Designing an antibody against a HigA antidote protein

The target is a bacterial HigA family addiction module antidote protein, or possibly one domain of it: MVRIPTHRQPTPPGEMLLEEFLLPMSITQRQLADAIHVPYQRINEIVNGRRGITPATALRLAKFFEVSPDFWMNLQLRWDLYQAQQSESHGLQNNKKQGACPHRQNSKWQFW

The starting binder is an antibody Fv with a heavy chain (HC) and a light chain (LC): VH: QVQLVQSGAEVKKPGASVKVSCRASGYTFTSHGLHWVRQAPGQGLEWMGWSFPKDGRANYTQKFQGRVTLTTDTSINTAYMELSRLRPDDTAVYYCARFRIYGDDDDDKNPWGQGTLVTVSS VL: QSVLTQPPSASGSPGQSVTISCTGTSNMTDYIVFLSWYQHHPGKAPKLMIYEVSKRPSGVPDRFSGSKSGNTASLTVSGLQAEDEADYYCNSLYKPYTWVFGGGTKLTVL

Backbone model:
């Protein structure tokens, strides 16, 4: 189960790519794009937060960096859920959790 | 101007350790990986590892695992390479280098330190 | 050590062209884009001459050029001059997080 941090923003996937991989290794966005056979624009947009990591891109990054594709997809999932939680906060407050299975009481259904 | 200035030459005995410093100036120290390369007499260049000043991560070739420690002190913009259990074949000139710069205004810059001769002899 | 293979020496007369090869192991095809060439004169720090296979840094004469074919990169020095006499090293990423140098080529100007 993916947990969404309630007190801090999760790391954006593009920030993780830039700060944890590209900068320490001294490789450029253009070199990475060429090495994994994607357009430079895609890597640049990911790094700058304008594009998410798709499963196809996650597979290419995982192969190149020798990490699981799940690493990249979980980063993206956490980011997307956090952003959705922030933008949907009022709607979620109005959306009640269904607590128990419906049961009959006096031939009427009850819901929690 | 981007510069890497290293500490002076060292003479050590086998079994000792050496710590070479590399002081950076002219760029944001925490934003770039710093690499260490050595050249033994009569030999070619040998990449040893990198360190990342922002968070202190480092990576080394298998040859140096367990003997090399790459650290940084961001308060004085200085990186260190410590090599332990020295052997005579560790005699070399040791360089720090910022390999190709990530970013538009630094793309073409590849500064190297002046080199530090470490001599290991009995 | 044999990850990047260079000839141990090369030579040419002033004004001629010389090409130095750097051949990676067969698994280097995806890493060749990281390949650089360094010039190293005795007593000095290495100097970057070519990066990303074929690009020249500012201040490097255009008589230095780079190319690739498959897993082999080439450095060509045209219009050979006496100061080009040096050791030349190729350098590349060859697996995640790890860089390697070729064995070096001693270029002699006759």
């Amino acid at each position: 189960m993916v947990r969404i941090p309630t007190h801090r923003q999760p790391t954006p996937p593009g920030e993780m790519l830039l700060e944890e991989f590209l900068l320490p290794m001294s490789i450029t966005q253009r070199q990475l794009a060429d090495a994994i056979h994607v357009p430079y624009q895609r890597i640049n947009e990911i790094v700058n937060g304008r594009r998410g990591i798709t499963p196809a891109t996650a597979l290419r990054l995982a192969k190149f960096f020798e990490v699981s594709p799940d690493f990249w997809m979980n980063l993206q999932l956490r980011w997307d859920l956090y952003q959705a939680q922030q933008s949907e906060s009022h709607g979620l407050q109005n959306n009640k959790k269904q607590g128990a299975c419906p049961h009959r009481q006096n031939s009427k259904w009850q819901f929690w | 101007q981007v510069q890497l200035v290293q500490s002076g030459a060292e003479v050590k005995k086998p079994g000792a350790s050496v710590k070479v410093s590399c002081r950076a100036s002219g760029y944001t120290f925490t934003s770039h990986g710093l690499h260490w390369v050595r050249q033994a007499p009569g030999q070619g260049l040998e990449w040893m590892g990198w360190s990342f000043p922002k968070d202190g991560r480092a990576n080394y070739t298998q040859k140096f695992q367990g003997r090399v420690t790459l650290t940084t002190d961001t308060s004085i913009n200085t990186a260190y390479m410590e090599l332990s259990r020295l052997r005579p074949d560790d005699t070399a000139v040791y360089y720090c280098a910022r390999f190709r710069i990530y970013g538009d205004d630094d793309d073409d810059k590849n500064p190297w330190g002046q080199g530090t001769l470490v001599t290991v002899s009995s | 050590q044999s990850v990047l293979t260079q000839p141990p020496s090369a030579s040419g007369s002033p004004g001629q062209s010389v090409t130095i090869s750097c051949t990676g192991t067969s698994n280097m095809t995806d890493y060749i884009v990281f390949l650089s060439w360094y010039q190293h004169h005795p007593g000095k720090a290495p100097k970057l001459m070519i990066y990303e296979v074929s690009k020249r840094p500012s201040g490097v004469p255009d008589r230095f050029s780079g190319s690739k074919s498959g897993n082999t990169a080439s450095l060509t020095v045209s219009g050979l001059q006496a100061e080009d006499e040096a050791d030349y090293y190729c350098n590349s990423l060859y697996k995640p997080y790890t860089w390697v140098f070729g064995g070096g080529t001693k270029l002699t100007v006759l």

Numbering runs sequentially along each chain. Binder residues carry HC or LC, and residues without a prefix belong to the target. All structures and outcomes here are computed, with nothing measured at the bench.

The site runs from helical E19 to M25, through the loop of S26, I27 and T28, and into the helix bearing Q29, Q31, D34 and A35, with F64, F65 and E66 alongside. At the start, the HC meets the acidic pair E19 and E20 and the nonpolar L23 and P24, while the LC covers M25, I27 and the nearby phenylalanines. Each trial alters the best design so far, called the template, and is compared with it.

1. What happens when LC V33D puts a charge in CDR-L1? Predicted affinity is about the same. The valine rests against D34 and A35, whereas the aspartate finds no lasting partner. Elsewhere, LC D30 gains a salt bridge with K63 and LC E52 loses its hydrogen bond to T28. Either the valine's packing is worth little or the surrounding shifts make up for it. The template stays.

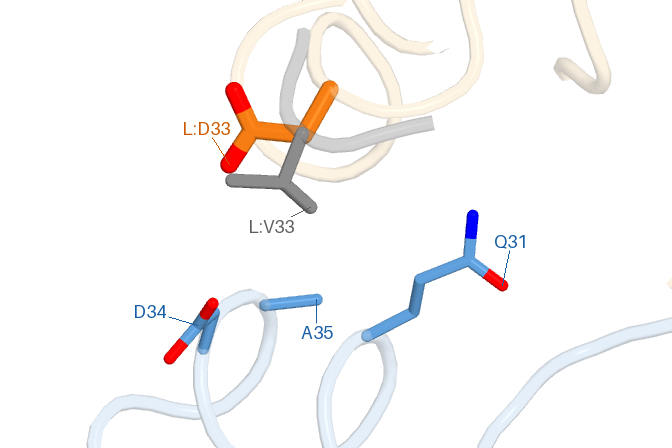
LC V33D beside target Q31, D34 and A35, with the old side chain in gray, the new one in orange and target residues in blue. In every panel, a dashed line is a polar contact in that particular model; a bond that most other predictions lack is treated as absent in the text.

2. How does the design respond to LC Y97G in CDR-L3? Predicted affinity decreases sharply. In the template, the tyrosine lies against F21 and M25, a natural match between an aromatic ring and nonpolar side chains. With glycine, the antibody can no longer be placed reliably on the target. The missing ring is the likely cause, though glycine may also loosen the loop. The tyrosine is kept.

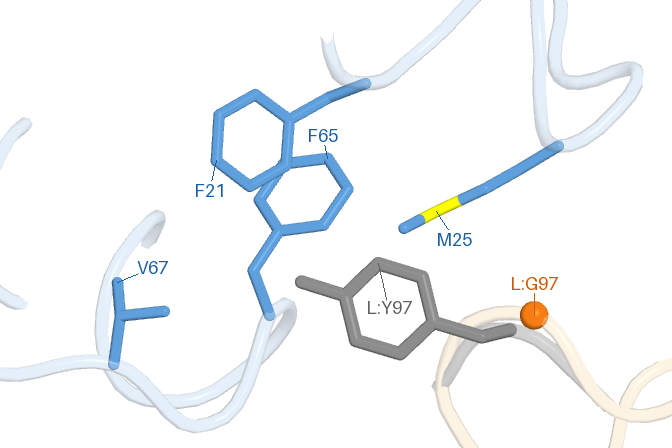
LC Y97G with target F21, M25, F65 and V67.

3. Does HC S31D, in CDR-H1, make a difference? Predicted affinity increases. The serine only grazes L23, and the aspartate has no persistent contact, so the position's own contacts do not explain the gain. Farther away, HC R57 settles against P24, LC Y31 bonds to the backbone of F64, and LC E52 trades its hydrogen bond from T28 to Q31. The effect may be indirect, and HC S31D enters the template.

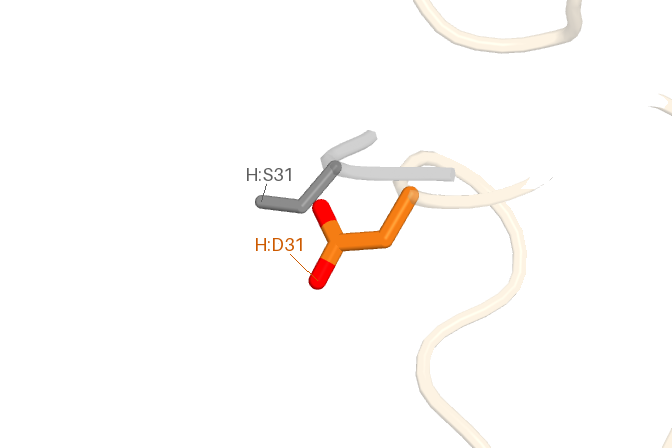
HC S31D, with no target residue near enough to be drawn.

4. What comes of combining HC D55I in CDR-H2 with HC I101G and HC G103D in CDR-H3? Together they increase predicted affinity. HC D55 sits near the like charge of E20, and isoleucine replaces that repulsion with packing on the same residue. HC I101 and HC G103 have no stable partners beforehand. Now the glycine at HC 101 forms a backbone-to-backbone hydrogen bond with I27, and the aspartate at HC 103 bonds to Q29. Between them, HC Y102 gains hydrogen bonds to S26 and the L23 backbone, although a few contacts elsewhere are lost. Charge relief and a better seated loop are both plausible reasons, but no single substitution can take the credit. All three are carried forward.

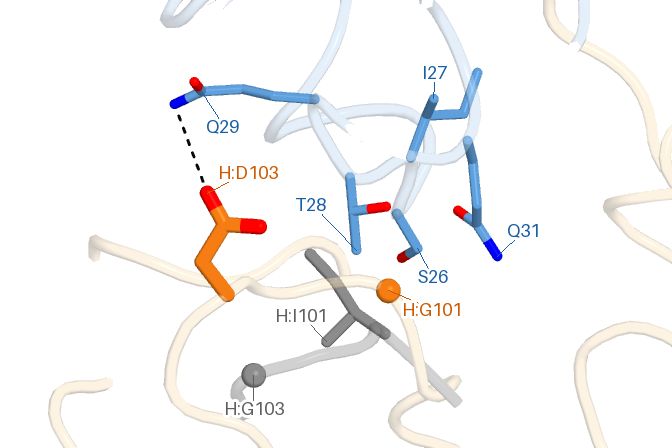
HC I101G and HC G103D with target S26, I27, T28, Q29 and Q31.

5. Where do HC F52Q, HC Y102L and LC P96M take the design? They bring a large decrease in predicted affinity. In the template, HC F52 covers L23 and P24, HC Y102 packs and bonds around L23 and S26, and LC P96 leans on F65 and E66. The variant has no dependable binding arrangement, so its new contacts cannot be read. Losing two aromatic rings and a loop-stiffening proline at once may be too much, but their shares are unknown. None is kept.

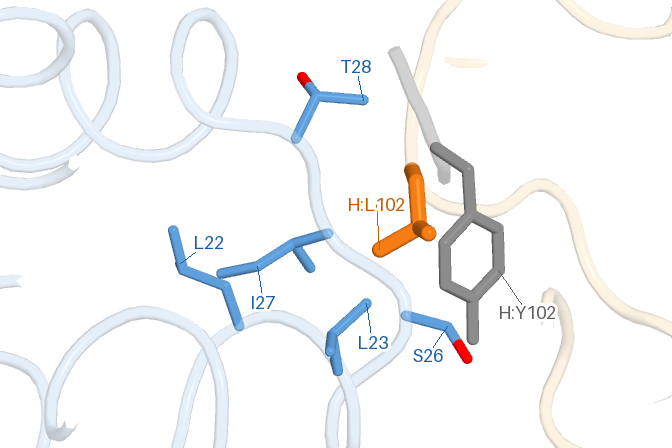
HC Y102L with target L22, L23, S26, I27 and T28.

6. What does LC W99L do in CDR-L3? Predicted affinity decreases. The tryptophan makes a hydrogen bond to the backbone of M25, while the leucine holds no consistent contact, and LC V33 also slips off D34. Leucine is still hydrophobic, but it is shorter and lacks the ring NH that can donate to a backbone carbonyl. That suggests this spot needs reach and a donor. The template retains tryptophan.

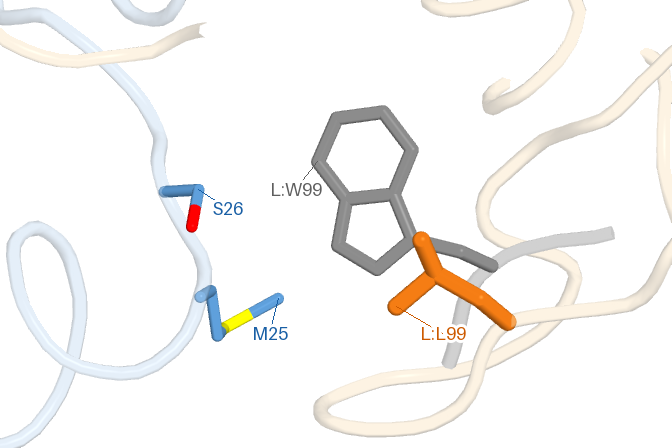
LC W99L with target M25 and S26.

7. And if HC G33S adds a small side chain to CDR-H1? The result is an increase in predicted affinity. In the current template, the glycine merely brushes L23, P24 and S26. Serine packs against P24 and hydrogen-bonds to its backbone, and LC W99 comes to rest on S26. Carbonyls at the end of a helix often lack partners, and a short hydroxyl side chain seems well sized to reach this one. HC G33S joins the template.

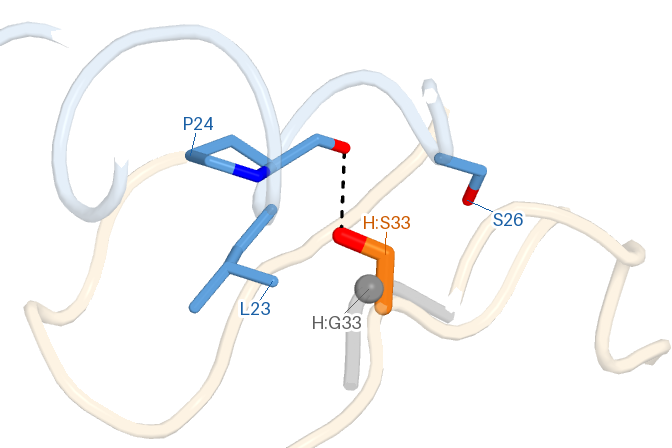
HC G33S with target L23, P24 and S26.

8. What follows from HC I55N? Predicted affinity holds about level. The isoleucine packs on E20, while asparagine makes only glancing contact with E19 and E20, so that packing appears dispensable. Both residues are neutral, which fits the idea that avoiding a negative charge here matters more than being hydrophobic, without proving it. Isoleucine remains.

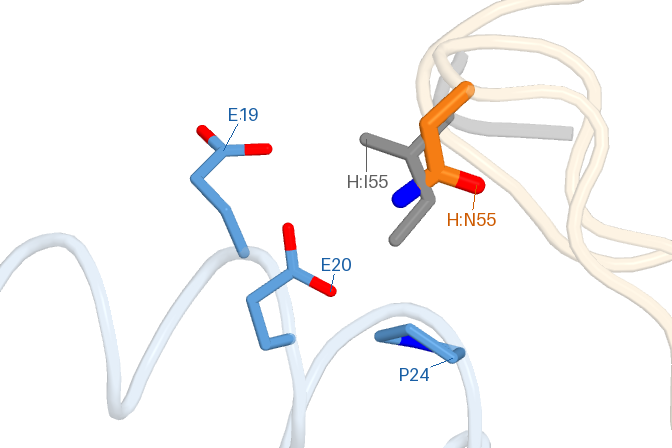
HC I55N with target E19, E20 and P24.

9. How do HC F52Y, HC F99W and LC Y31I fare together? There is no clear change in predicted affinity. Tyrosine at HC 52 preserves the packing on L23 and P24 and adds a hydrogen bond to E19. Tryptophan at HC 99 presses on S26, which the phenylalanine hardly reaches. Isoleucine at LC 31, however, gives up most of the tyrosine's contact with F64. Gains and losses may cancel, or each may be minor. The template is unchanged.

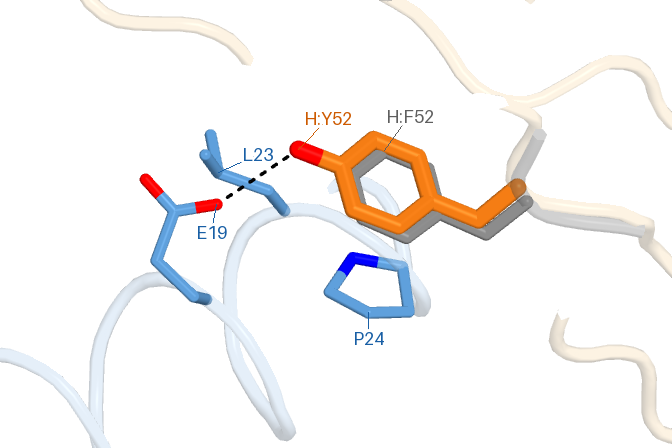
HC F52Y with target E19, L23 and P24.

10. Does HC A58T, in CDR-H2, shift anything? Predicted affinity stays roughly where it is. Neither alanine nor threonine engages the target, as suits a neutral result. On the other chain, LC D30 gains a hydrogen bond to H37 and LC E52 loses its bond to Q31, with no evident net effect. The substitution is left behind.

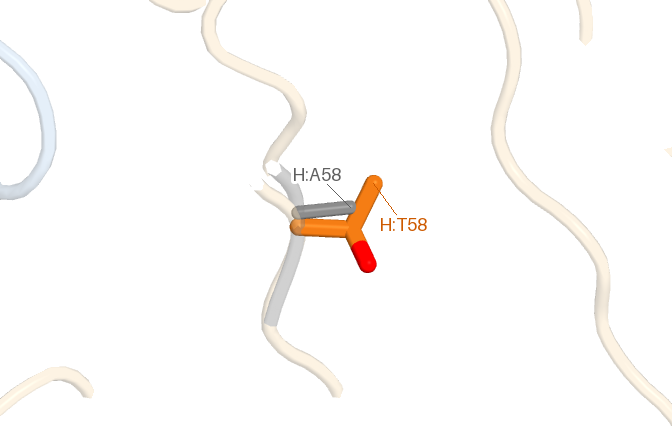
HC A58T, with no target residue close enough to show.

11. What is the effect of HC Y102M in CDR-H3? It decreases predicted affinity. The tyrosine packs on L23 and S26 and hydrogen-bonds to S26 and the L23 backbone, whereas methionine just skims T28. Neighboring HC D103 picks up contacts with T28 and the Q29 backbone, apparently without making up the difference. Methionine may be a poor match for this partly polar patch. Tyrosine stays.

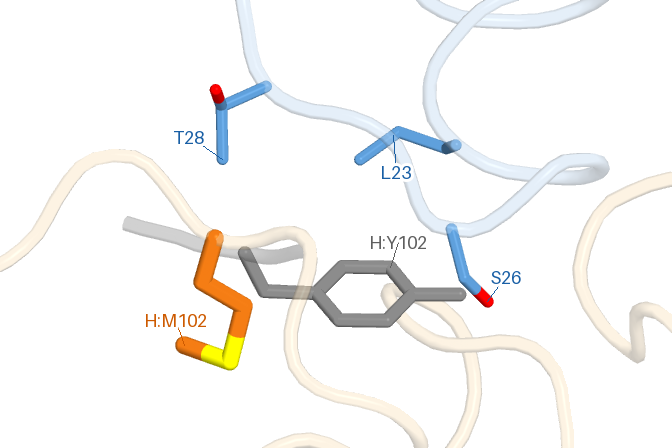
HC Y102M with target L23, S26 and T28.

12. What does HC F99W do on its own? It leaves predicted affinity essentially unchanged. The larger ring again turns a faint touch on S26 into real packing, but LC W99 loses its own packing on that serine. The two tryptophans may simply be trading access to one small residue, so a new contact need not be a net gain. The template keeps phenylalanine.

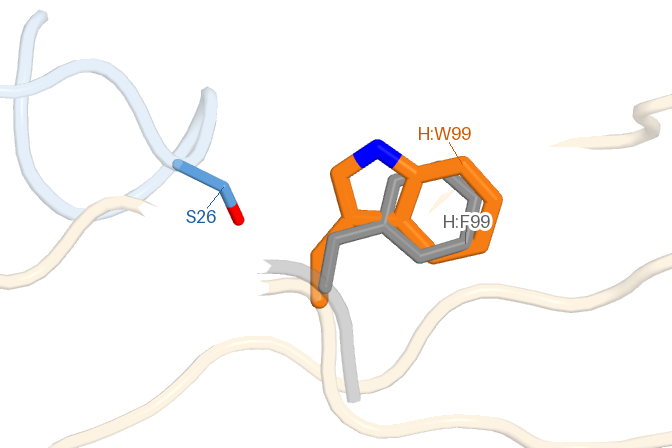
HC F99W with target S26.

13. What about HC S33R together with LC Y31L and LC E52K? Predicted affinity decreases steeply. In the template, HC S33 fits against P24 and bonds to its backbone, LC Y31 packs on F64, and LC E52 packs and bonds with Q31. The variant yields no trustworthy placement. Arginine may crowd a space that suits glycine and serine, and the charge reversal at LC 52 may disturb the pairing with Q31, but neither is tested alone. All three are dropped.

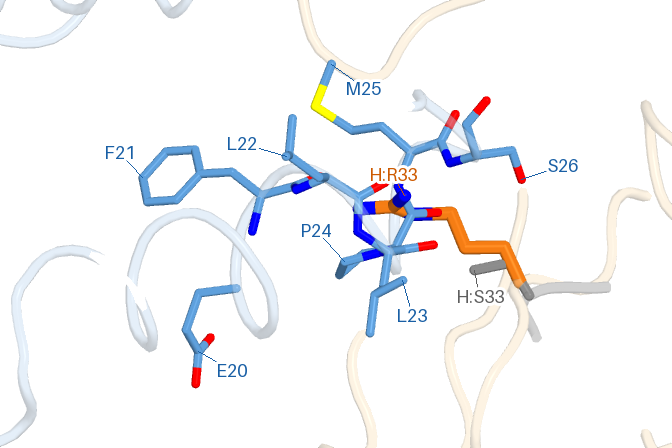
HC S33R, laid onto the template's pose, with the target stretch from E20 to S26.

14. How does HC Y102K compare with the template? Predicted affinity is much the same. Lysine gives up the tyrosine's packing and hydrogen bonds and only lightly touches L23 and T28. Meanwhile, HC S33 bonds to the L23 backbone, and HC D103 gains contacts with T28 and the Q29 backbone. Since methionine loses the same tyrosine contacts and does worse, those contacts cannot be the whole story. A polar side chain may be easier to accommodate here, but the contacts do not settle it. Lysine is not adopted.

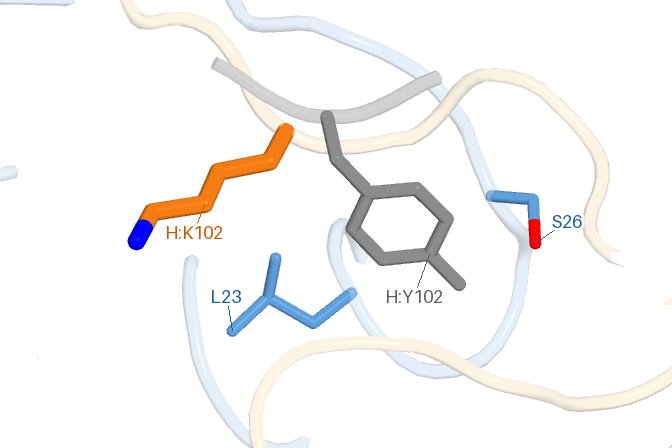
HC Y102K with target L23 and S26.

15. What results from HC W50A, HC K54H and LC V33Q? A large decrease in predicted affinity follows. Alanine at HC 50 loses the tryptophan's packing on P24. Histidine at HC 54 still lies against E19 but, being mostly uncharged, lacks the lysine's salt bridge. Glutamine at LC 33 packs on Q31, which the valine scarcely meets. HC H35 also loses its bond to S26, and HC F52 and HC Y102 each lose a contact with L23. The CDR-H2 substitutions are the likelier causes, given that LC 33 tolerates aspartate, but they cannot be separated. The template stands.

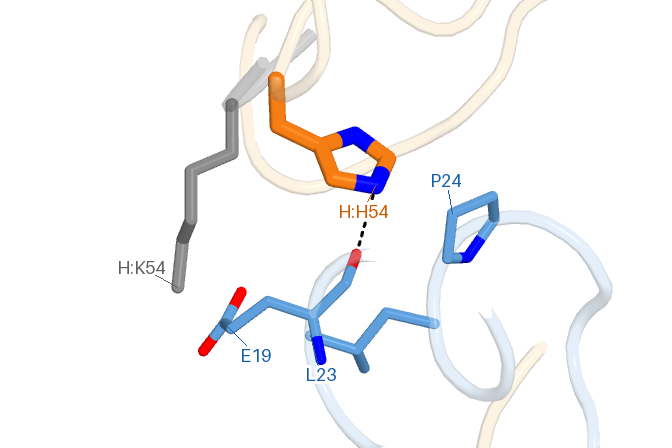
HC K54H with target E19, L23 and P24.

16. What do HC G101N, HC Y102H and LC Y31F produce? Predicted affinity neither clearly increases nor decreases. The glycine at HC 101 by now only skirts the target loop, and asparagine packs on L23 and S26. Histidine at HC 102 largely lets go of those same residues, while HC D103 gains hydrogen bonds to T28 and the R30 backbone. Phenylalanine at LC 31 maintains the packing on F64. CDR-H3 seems able to redistribute its contacts at little cost. These substitutions are not carried forward.

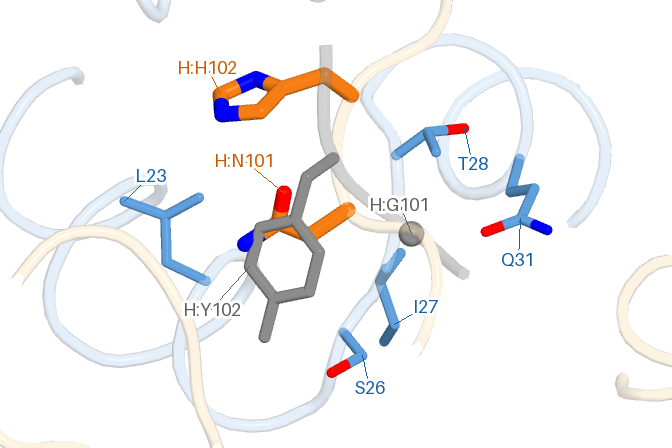
HC G101N and HC Y102H with target L23, S26, I27, T28 and Q31.

The best design overall is the template from trial 7, which carries HC S31D, G33S, D55I, I101G and G103D with the original LC. Its interface is modelled with confidence, and its predicted affinity is far higher than at the start.

Its sequence is: VH: QVQLVQSGAEVKKPGASVKVSCRASGYTFTDHSLHWVRQAPGQGLEWMGWSFPKIGRANYTQKFQGRVTLTTDTSINTAYMELSRLRPDDTAVYYCARFRGYDDDDDDKNPWGQGTLVTVSS VL: QSVLTQPPSASGSPGQSVTISCTGTSNMTDYIVFLSWYQHHPGKAPKLMIYEVSKRPSGVPDRFSGSKSGNTASLTVSGLQAEDEADYYCNSLYKPYTWVFGGGTKLTVL

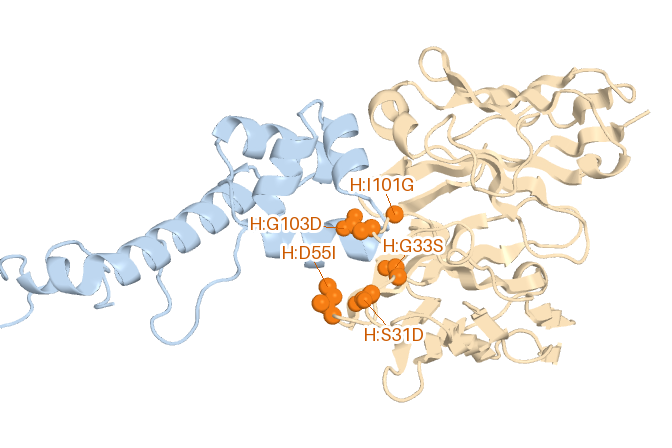
The whole final complex, with the target in pale blue, the binder in pale orange and side chains that differ from the start as orange spheres.

So what does this target want? The predictions favor a binder that covers the nonpolar residues from F21 to M25 and offers hydrogen bonds to the backbone there. The clearest single-substitution evidence supports an aromatic ring at LC 97 against F21 and M25, tryptophan at LC 99 to reach the M25 backbone, and a small serine at HC 33 beside P24. Aspartate at HC 31 is also favored, for reasons the contacts leave open.

Combined trials suggest keeping aromatic rings at HC 50 and HC 52 over L23 and P24, lysine at HC 54 facing E19, and a neutral residue at HC 55 beside E20. In CDR-H3 they support HC G101 and HC D103 around tyrosine at HC 102, where lysine does about as well. HC H35, HC R57, LC F34 and LC L93 also carry modelled contacts but are never varied, while HC 58, HC 99 and LC 33 accept the alternatives tried without benefit.

The predictions argue against glycine at LC 97, leucine at LC 99 and methionine at HC 102. Less directly, they caution against a bulky residue at HC 33, an acid next to E20, and stripping several established contacts at once.